# A minibinder against 6-carboxy-5,6,7,8-tetrahydropterin synthase

The starting design was a 90-residue minibinder that laid its β-sheet against strands and loops of the target, 6-carboxy-5,6,7,8-tetrahydropterin synthase from Planctomycetota. Every structure and binding outcome here came from computation, not experiment.

Target sequence: MSSAPDPAPFSLEVEVEFAAAHAIVLMGERERLHGHNWRVVVSVAGDRLDGEELLCDFHAIERMLGAIVAPFRDGNLNETAPFDRVNPTAEAVARYIGAELAAALIRTTPTVHLEWVRVTEAPRCTAVVRLARAQRQQP

Starting design: MRSREYRKGGHRFKIFVEDDGSVLILPIKPLERVPPSMDLTVIAGGRRYRVHVEKDDNSFHVEILSDEELSDEELFAIAEAVIEKLLELQ

Modelled complex:
């Protein structure tokens, strides 16, 4: 059964914000710690609506996303796993959130999949991680 | 890292304090017309402190020009006094 078209007809976007400080290691040198109001938007997509014309329960997606970012809220990313060992760039934060949410969706809401995660650490500065169903690499 | 929310004049801030005495002020909404750096004298807990404040994107790094080790409560009070100065520019 071939069932993996690239674009899904339906998607929902879910957003969370949190305040956190970070310092990026650049060329072997850690920059000075600074803070951002981080904004995260995820897109959850699927092929079908249910009998009530719903793609999924977006409140459950909100709760999952909230739980994933909760350890970062009001803290220093450099002291919070995995960023105590991984450089906490916007790209790395997006990759981490994407991996965690994708795994959670497989367990809880298998009718949808994660398309992308957008992480904005400063106005006009957004990193995007895209997850392709057929090409996704597991960390 | 320790943090505290501070609210004044319709503005909200997160204050972060590190073990090394670093102070970081993050306005929830960006402040307008703030210079990239400032040298200030603030009064906190009845004492005078000279501070250097640098804007870094949407946050402010506060360097306290003092040889003595300051408690968290002193650092938060200094940060709140710096916020008051920043708000005078609004």
């Amino acid at each position: 059964m071939s069932s993996a078209p690239d674009p899904a007809p339906f998607s929902l976007e879910v957003e969370v914000e949190f305040a956190a400080a970070h310092a990026i290691v650049l060329m072997g040198e850690r920059e000075r710690l600074h803070g951002h109001n981080w904004r995260v938007v995820v897109s959850v997509a699927g092929d079908r609506l249910d009998g009530e014309e719903l793609l999924c329960d977006f409140h459950a997606i909100e709760r999952m996303l909230g739980a994933i970012v909760a350890p970062f809220r009001d803290g220093n990313l450099n002291e919070t796993a995995p960023f105590d060992r991984v450089n906490p760039t916007a790209e790395a934060v997006a990759r981490y959130i994407g991996a965690e949410l994708a795994a959670a969706l497989i367990r809880t809401t298998p009718t949808v999949h994660l398309e992308w995660v957008r992480v904005t650490e400063a106005p006009r500065c957004t990193a995007v991680v895209r997850l392709a169903r057929a090409q996704r690499q597991q960390p | 890292m320790r943090s505290r929310e501070y609210r004044k004049g319709g503005h909200r801030f997160k204050i972060f304090v590190e073990d090394d005495g670093s102070v970081l002020i993050l306005p929830i909404k960006p402040l307008e017309r703030v210079p990239p750096s400032m040298d200030l004298t603030v009064i906190a807990g009845g004492r005078r402190y000279r501070v250097h404040v640098e804007k870094d994107d949407n946050s402010f790094h506060v360097e306290i020009l003092s040889d003595e080790e300051l408690s968290d409560e002193e650092l938060f009070a200094i940060a709140e006094a710096v916020i008051e100065k920043l708000l005078e520019l609004q």

In the middle of the interface, binder L26 lay across target G35, H36 and N37, while the backbone of binder P27 and I28 hydrogen-bonded to N37. On one flank, binder F16 covered target A20, D74 and G75, and binder K14 paired with D74. On the other, the binder's fifth and sixth strands met target R32, H34 and G35.

Each trial mutated the current lead, meaning the best binder so far, and only improvements were carried forward.

## The central strand and its flanks

Trial 1 combined E54Q and N58Y. Binder E54, on strand 5, formed a salt bridge with target R32, while loop residue N58 only grazed target A122 and P123. With these mutations, predicted binding dropped. The variant could not be placed reliably on the target. Neutralizing the salt bridge or crowding the loop with an aromatic ring could each have been responsible.

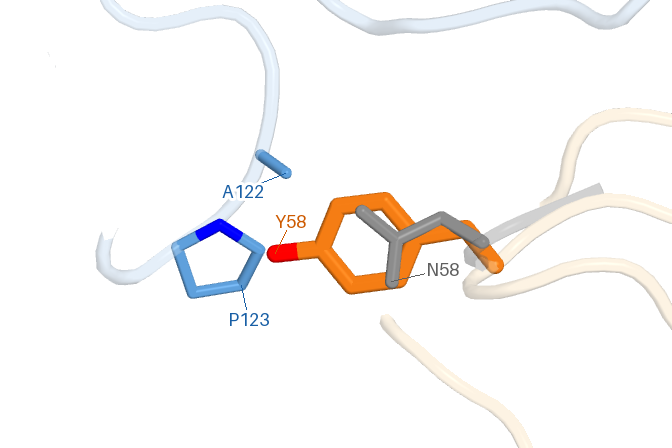
N58Y is shown near target A122 and P123, with the old side chain gray, the new one orange and target residues blue. Here and below, any dashes link polar atoms that lie close in one sampled model; the text follows the consensus of the predictions, so the two can differ.

Trial 2 made L26F and I28V, changing the strand 3 leucine that covered target G35 through N37 and the loop residue whose backbone bonded to N37. The variant's modelled grip was looser than before. No dependable pose emerged. Valine offers the same backbone groups as isoleucine, so suspicion fell on the larger phenylalanine, though the pair did not isolate it.

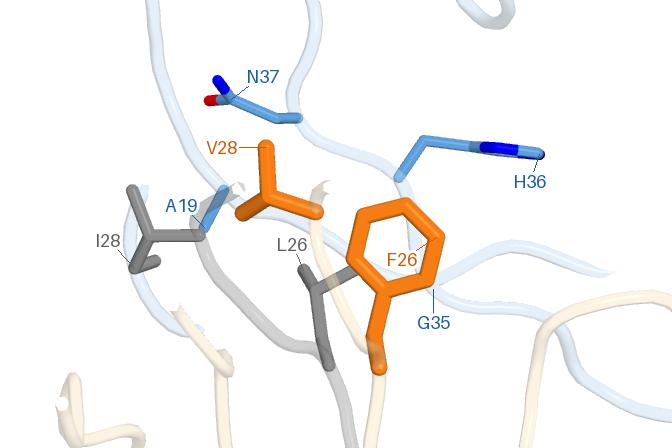
L26F and I28V are shown beside target A19, G35, H36 and N37.

Trial 3 paired K14R with L26V. Binder K14, on strand 2, made the salt bridge to target D74, and L26 rested on target G35 through N37. In silico, the pair lowered affinity sharply, and the binding geometry became uncertain. Arginine kept the positive charge, which suggested that valine's shorter reach was the greater problem.

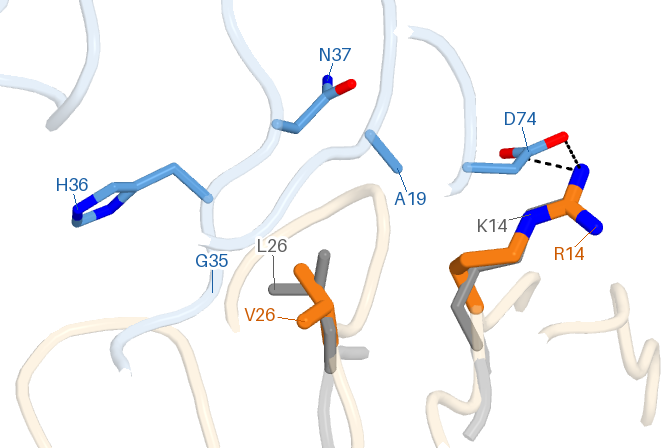
L26V and K14R appear with target G35, H36, N37 and D74.

Trial 4 introduced D56M and D57S. Binder D56, on strand 5, lay against target H34, and D57, in the following loop, against target H36. The computed result was a gain over the current lead, and both mutations were kept. M56 reached target R32 as well as H34, while S57 only brushed target H34, H36 and A122. Methionine's long, nonpolar chain can lie along a histidine ring and an arginine stem, a plausible benefit, although shedding the negative charges may also have mattered.

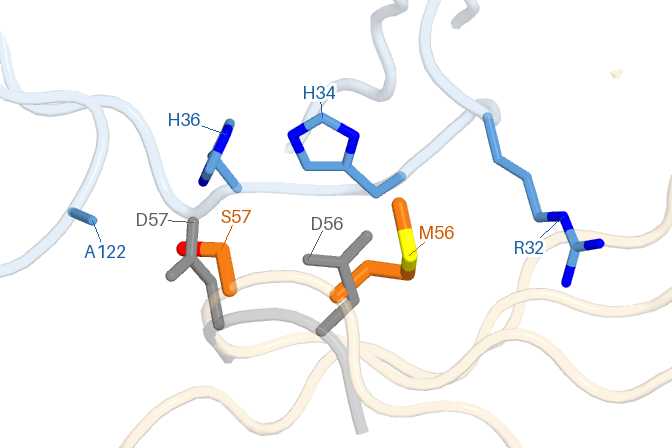
D56M and D57S are shown with target R32, H34, H36 and A122.

Trial 5 made E5T and L24V. Binder E5, on strand 1, had no lasting target contact, whereas L24, on strand 3, touched target L33 and H34. Versus the current lead, the variant was predicted to be the stronger binder, and it took over. T5 remained clear of the target and V24 kept the same partners. Elsewhere, binder S3 gained a hydrogen bond to the backbone of target D74, and binder F16 picked up packing against target A20 and A21. The smaller valine may have let the sheet settle differently, but neither mutation was tested alone.

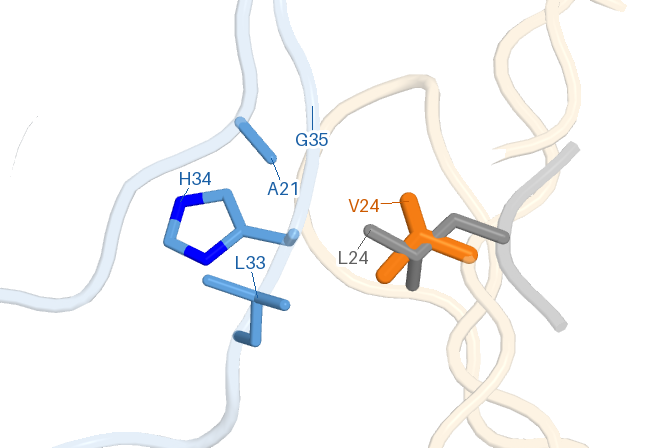
L24V is shown among target A21, L33, H34 and G35.

## Strands 2 and 3 of the binder

Trial 6 tested K14N alone. The lysine touched target A19 and formed the salt bridge with target D74. Given this mutation, predicted binding fell steeply. N14 still touched A19 and hydrogen-bonded to D74, but the charge pairing was gone, and binder M1 lost its packing against target N76. A short, neutral amide was apparently a poor substitute for a long, positive side chain beside this aspartate.

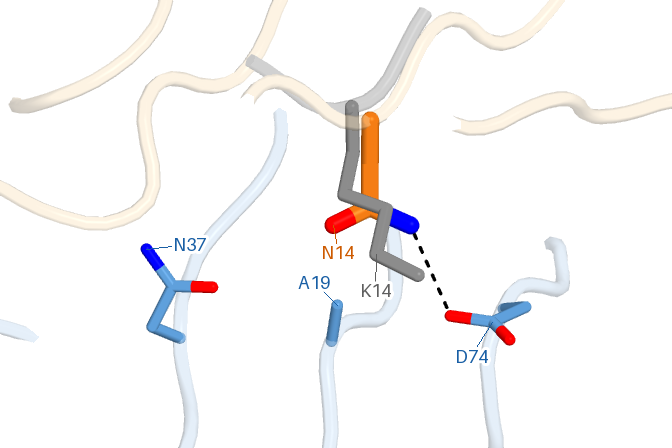
K14N is shown with target A19, N37 and D74.

Trial 7 reversed a charge on strand 2 with E18R. The glutamate leaned on target L33 and hydrogen-bonded to target N76, while sitting near the target's similarly charged E79. The variant's predicted hold on the target was looser than before. R18 kept the L33 contact but lost the N76 bond and formed no salt bridge with E79. That loss seemingly outweighed both the relief of repulsion and a new hydrogen bond from binder H61 to the backbone of target L33.

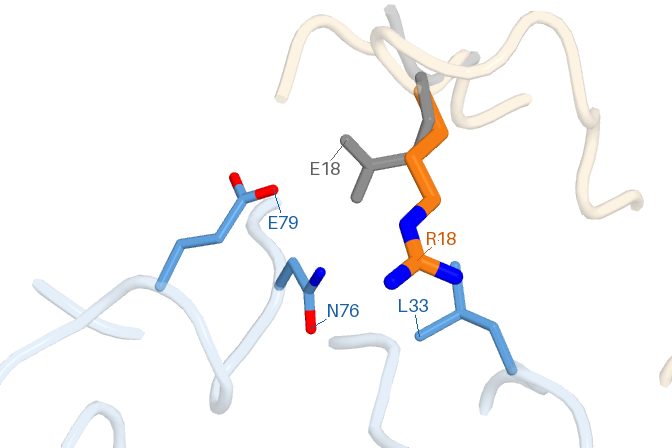
E18R appears beside target L33, N76 and E79.

Trial 8 brought in two polar residues, L26Q and I28T. Binder L26 covered target A19 and G35 through N37, and I28 made its backbone bond to N37. By calculation, the mutations greatly lowered affinity. Without a trustworthy pose, the new contacts were unknown. Burying a glutamine amide without hydrogen-bond partners is costly, so position 26 was a plausible source of the loss.

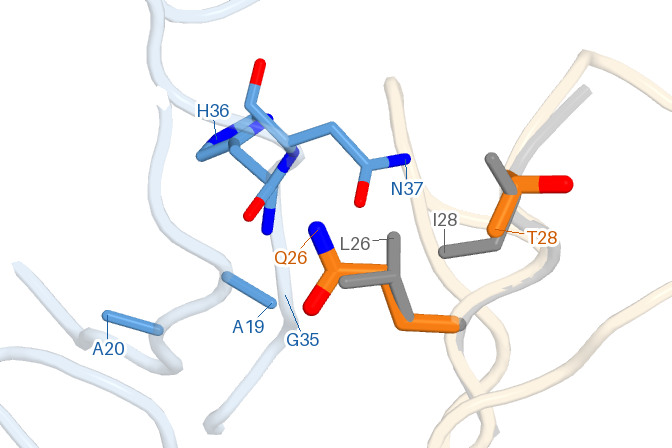
L26Q and I28T are laid onto the earlier design's pose, beside target A19, G35, H36 and N37.

## The target stretch from R32 to N37

Trial 9 combined S57N and E63D. Binder S57 lightly touched target H36 and A122, and E63, on strand 6, skimmed target R32. The predicted result was about parity with the current lead, which stayed in place. N57 settled against target H36, D63 formed a salt bridge with target R32, and binder H61 gained hydrogen bonds to R32 and the backbone of target L33. The added contacts did not explain the tie, though polar bonds often do little more than repay the cost of displacing water.

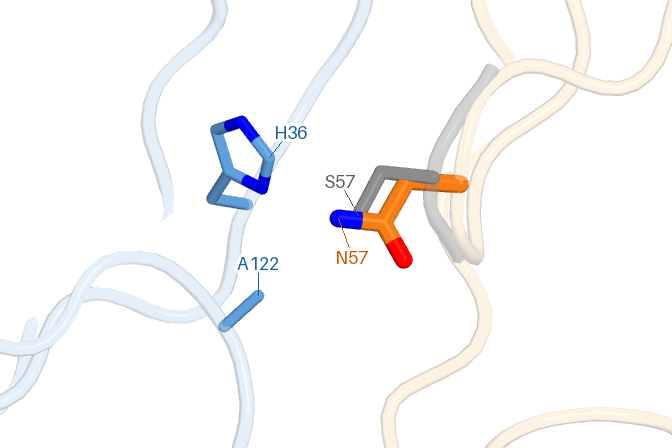
S57N is shown near target H36 and A122.

Trial 10 made M56A, shortening the methionine that lay on target R32 and H34. Against the current lead, this variant was expected to be the weaker binder. A56 touched only H34. As a single mutation, it supported the inference that a side chain long enough to reach R32 was useful here.

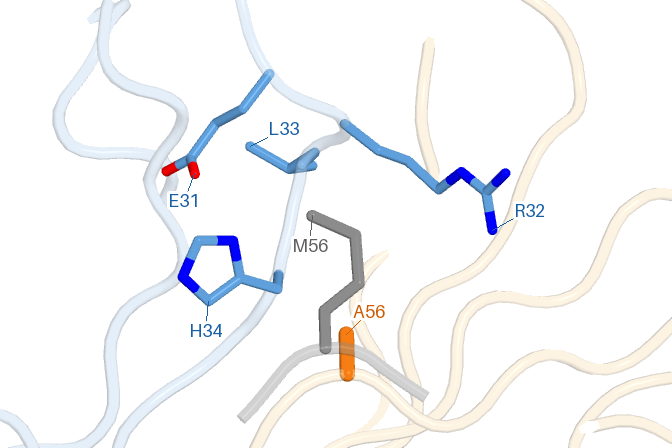
M56A is shown with target E31, R32, L33 and H34.

Trial 11 joined E18R with L26V. Binder E18 touched target L33 and bonded to N76 near E79, while binder L26 covered target A19 and G35 through N37. With both mutations, modelled binding dropped heavily, and no reliable arrangement was found. The loss exceeded that of E18R alone, which pointed to an added cost from the valine.

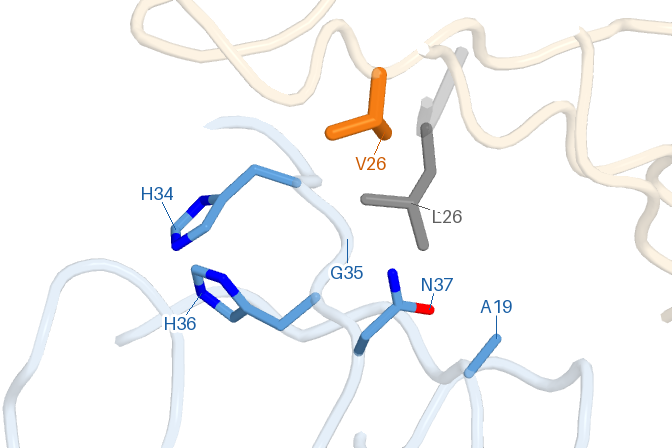
L26V appears with target A19, H34, G35, H36 and N37.

Trial 12 made S37E and H52N. Binder S37, on strand 4, had no persistent target contact, and H52, on strand 5, just reached target R32. The variant's computed grip was tighter than before, making it the current lead. N52 hydrogen-bonded to R32, binder H61 gained a bond to the backbone of target L33, and binder E37 stayed out of steady contact. An amide oxygen is a good acceptor for arginine, so H52N seemed the likelier contributor, though the mutations were not separated.

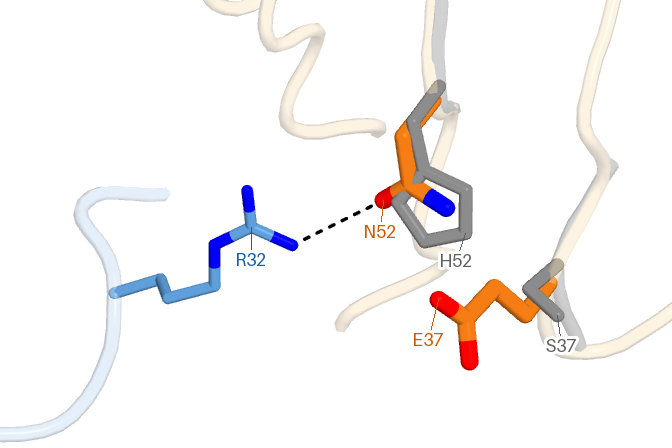
H52N and S37E are shown with target R32.

Trial 13 tested L26V by itself, at the binder's contact with target G35, H36 and N37. In silico, it cut affinity severely and left the complex without a convincing pose. This mutation alone could therefore account for the large losses in trials 3 and 11, leaving the effect of K14R unknown. Valine is shorter than leucine and branches nearer the backbone, so it probably failed to fill the space over the target's glycine.

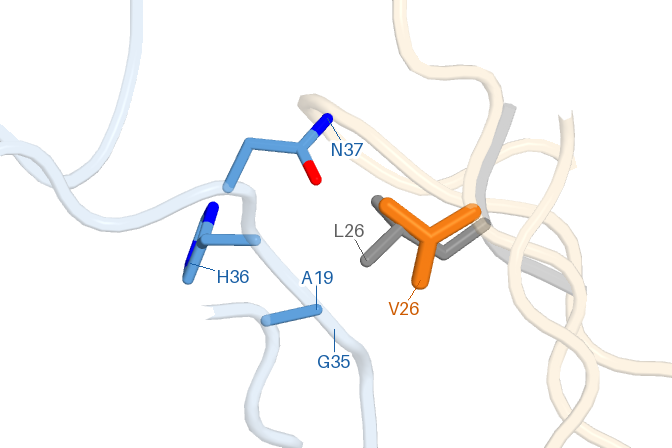
L26V is shown against target A19, G35, H36 and N37.

Trial 14 combined L26N and M56T. Binder L26 lay on target G35 through N37, and M56 on target E31, R32 and H34. The predicted result was a large loss relative to the current lead, with no secure placement of the binder. Asparagine is close to leucine in shape but polar, and threonine is shorter than methionine, so both packing sites may have suffered.

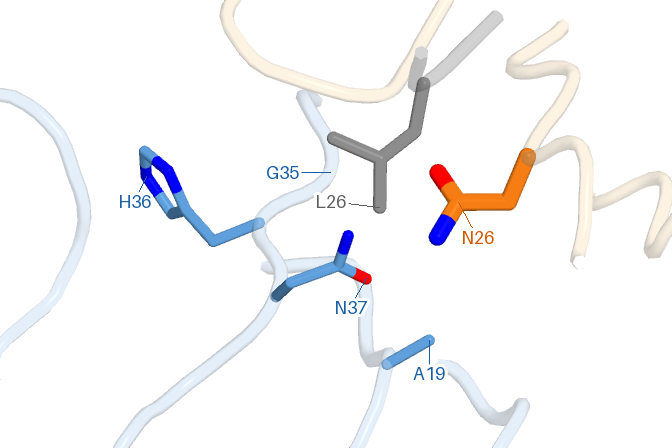
L26N is shown against target A19, G35, H36 and N37.

## The binder's N-terminus and sheet face

Trial 15 made M1S. The binder's first residue touched target N76 and formed a backbone hydrogen bond to target E79. Compared with the current lead, the variant was modelled as the stronger binder, and it was carried forward. S1 made the same contacts, so these did not explain the gain. A small polar residue may simply have suited a chain end better.

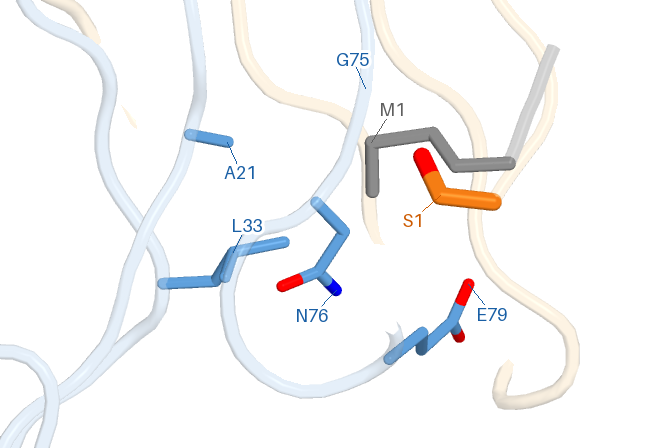
M1S is shown with target A21, L33, G75, N76 and E79.

Trial 16 paired M56L with H61F. Binder M56 lay on target R32 and H34, while H61, on strand 6, touched R32 and hydrogen-bonded to the backbone of target L33. Given the pair, predicted binding dropped. Both new side chains kept their packing partners, but phenylalanine, having no ring nitrogen, could not make the hydrogen bond. That was a likely cost, although leucine's branched shape could also have contributed.

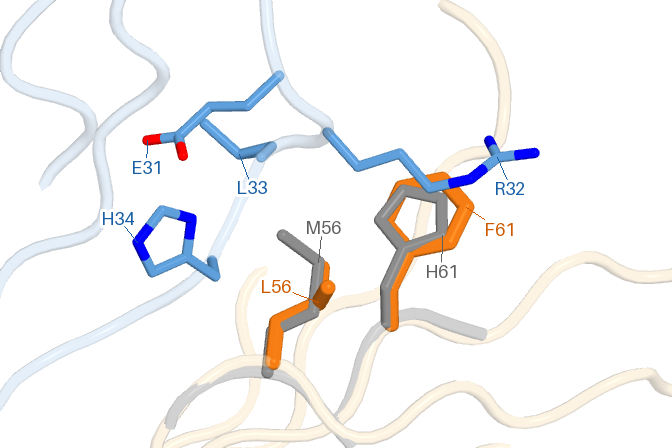
M56L and H61F appear beside target E31, R32, L33 and H34.

Trial 17 introduced V24W and S59V. Binder V24 touched target L33 and H34, and S59, on strand 6, sat against target G35 and hydrogen-bonded to its backbone. The variant's predicted grip was far looser than before, and its position on the target was unresolved. Tryptophan may have overfilled a site that had accommodated leucine and valine, while valine at 59 lacked the bonding hydroxyl. Either could have disrupted the fit.

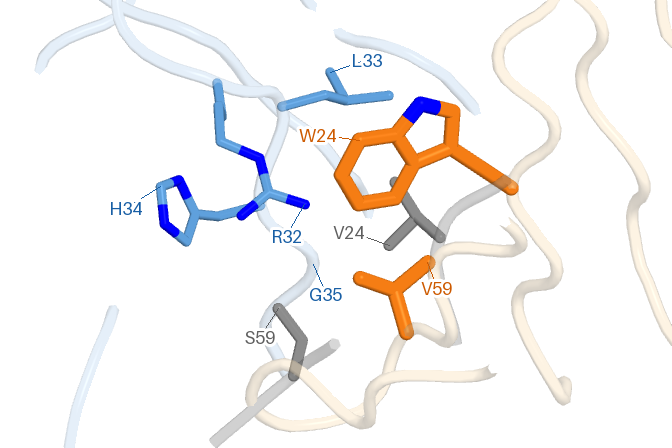
V24W and S59V are shown with target R32, L33, H34 and G35.

## The whole interface

The best design overall came from trial 15 and carried M1S, E5T, L24V, S37E, H52N, D56M and D57S. It was predicted to bind far better than the starting design, with a confidently modelled interface.

Final design: SRSRTYRKGGHRFKIFVEDDGSVVILPIKPLERVPPEMDLTVIAGGRRYRVNVEKMSNSFHVEILSDEELSDEELFAIAEAVIEKLLELQ

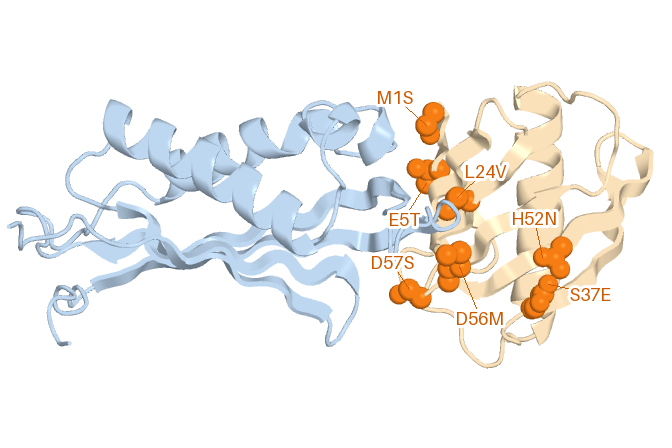
The final complex is shown with the target pale blue, the binder pale orange and side chains that differ from the start as orange spheres.

At the center, the predictions favored leucine at binder position 26, over target A19 and G35 through N37, beside backbone bonds from binder P27 and I28. Every variant with a shorter, aromatic or polar residue there fared worse, although only valine was tested alone.

On the flank around target D74, they favored a positive lysine at binder position 14 and a glutamate at 18 to bond with target N76. Serine was preferred to methionine at position 1. Binder F16 and S3 added packing and a hydrogen bond, but were never varied.

Around target R32 through G35, the favored binder had a compact nonpolar V24, a long nonpolar M56, and S59 and H61 bonding to the target backbone. Binder E54 and E63 formed salt bridges with R32. Binder N52 arrived with a gain, but its bond to R32 was not among the final contacts.

The predictions argued against replacing binder L26, neutralizing K14, reversing the charge of E18 or trimming M56 to alanine. Less directly, through paired mutations, they also cautioned against bulk at positions 24 and 58, and against losing the charge at 54 or the hydrogen-bonding groups at 59 and 61.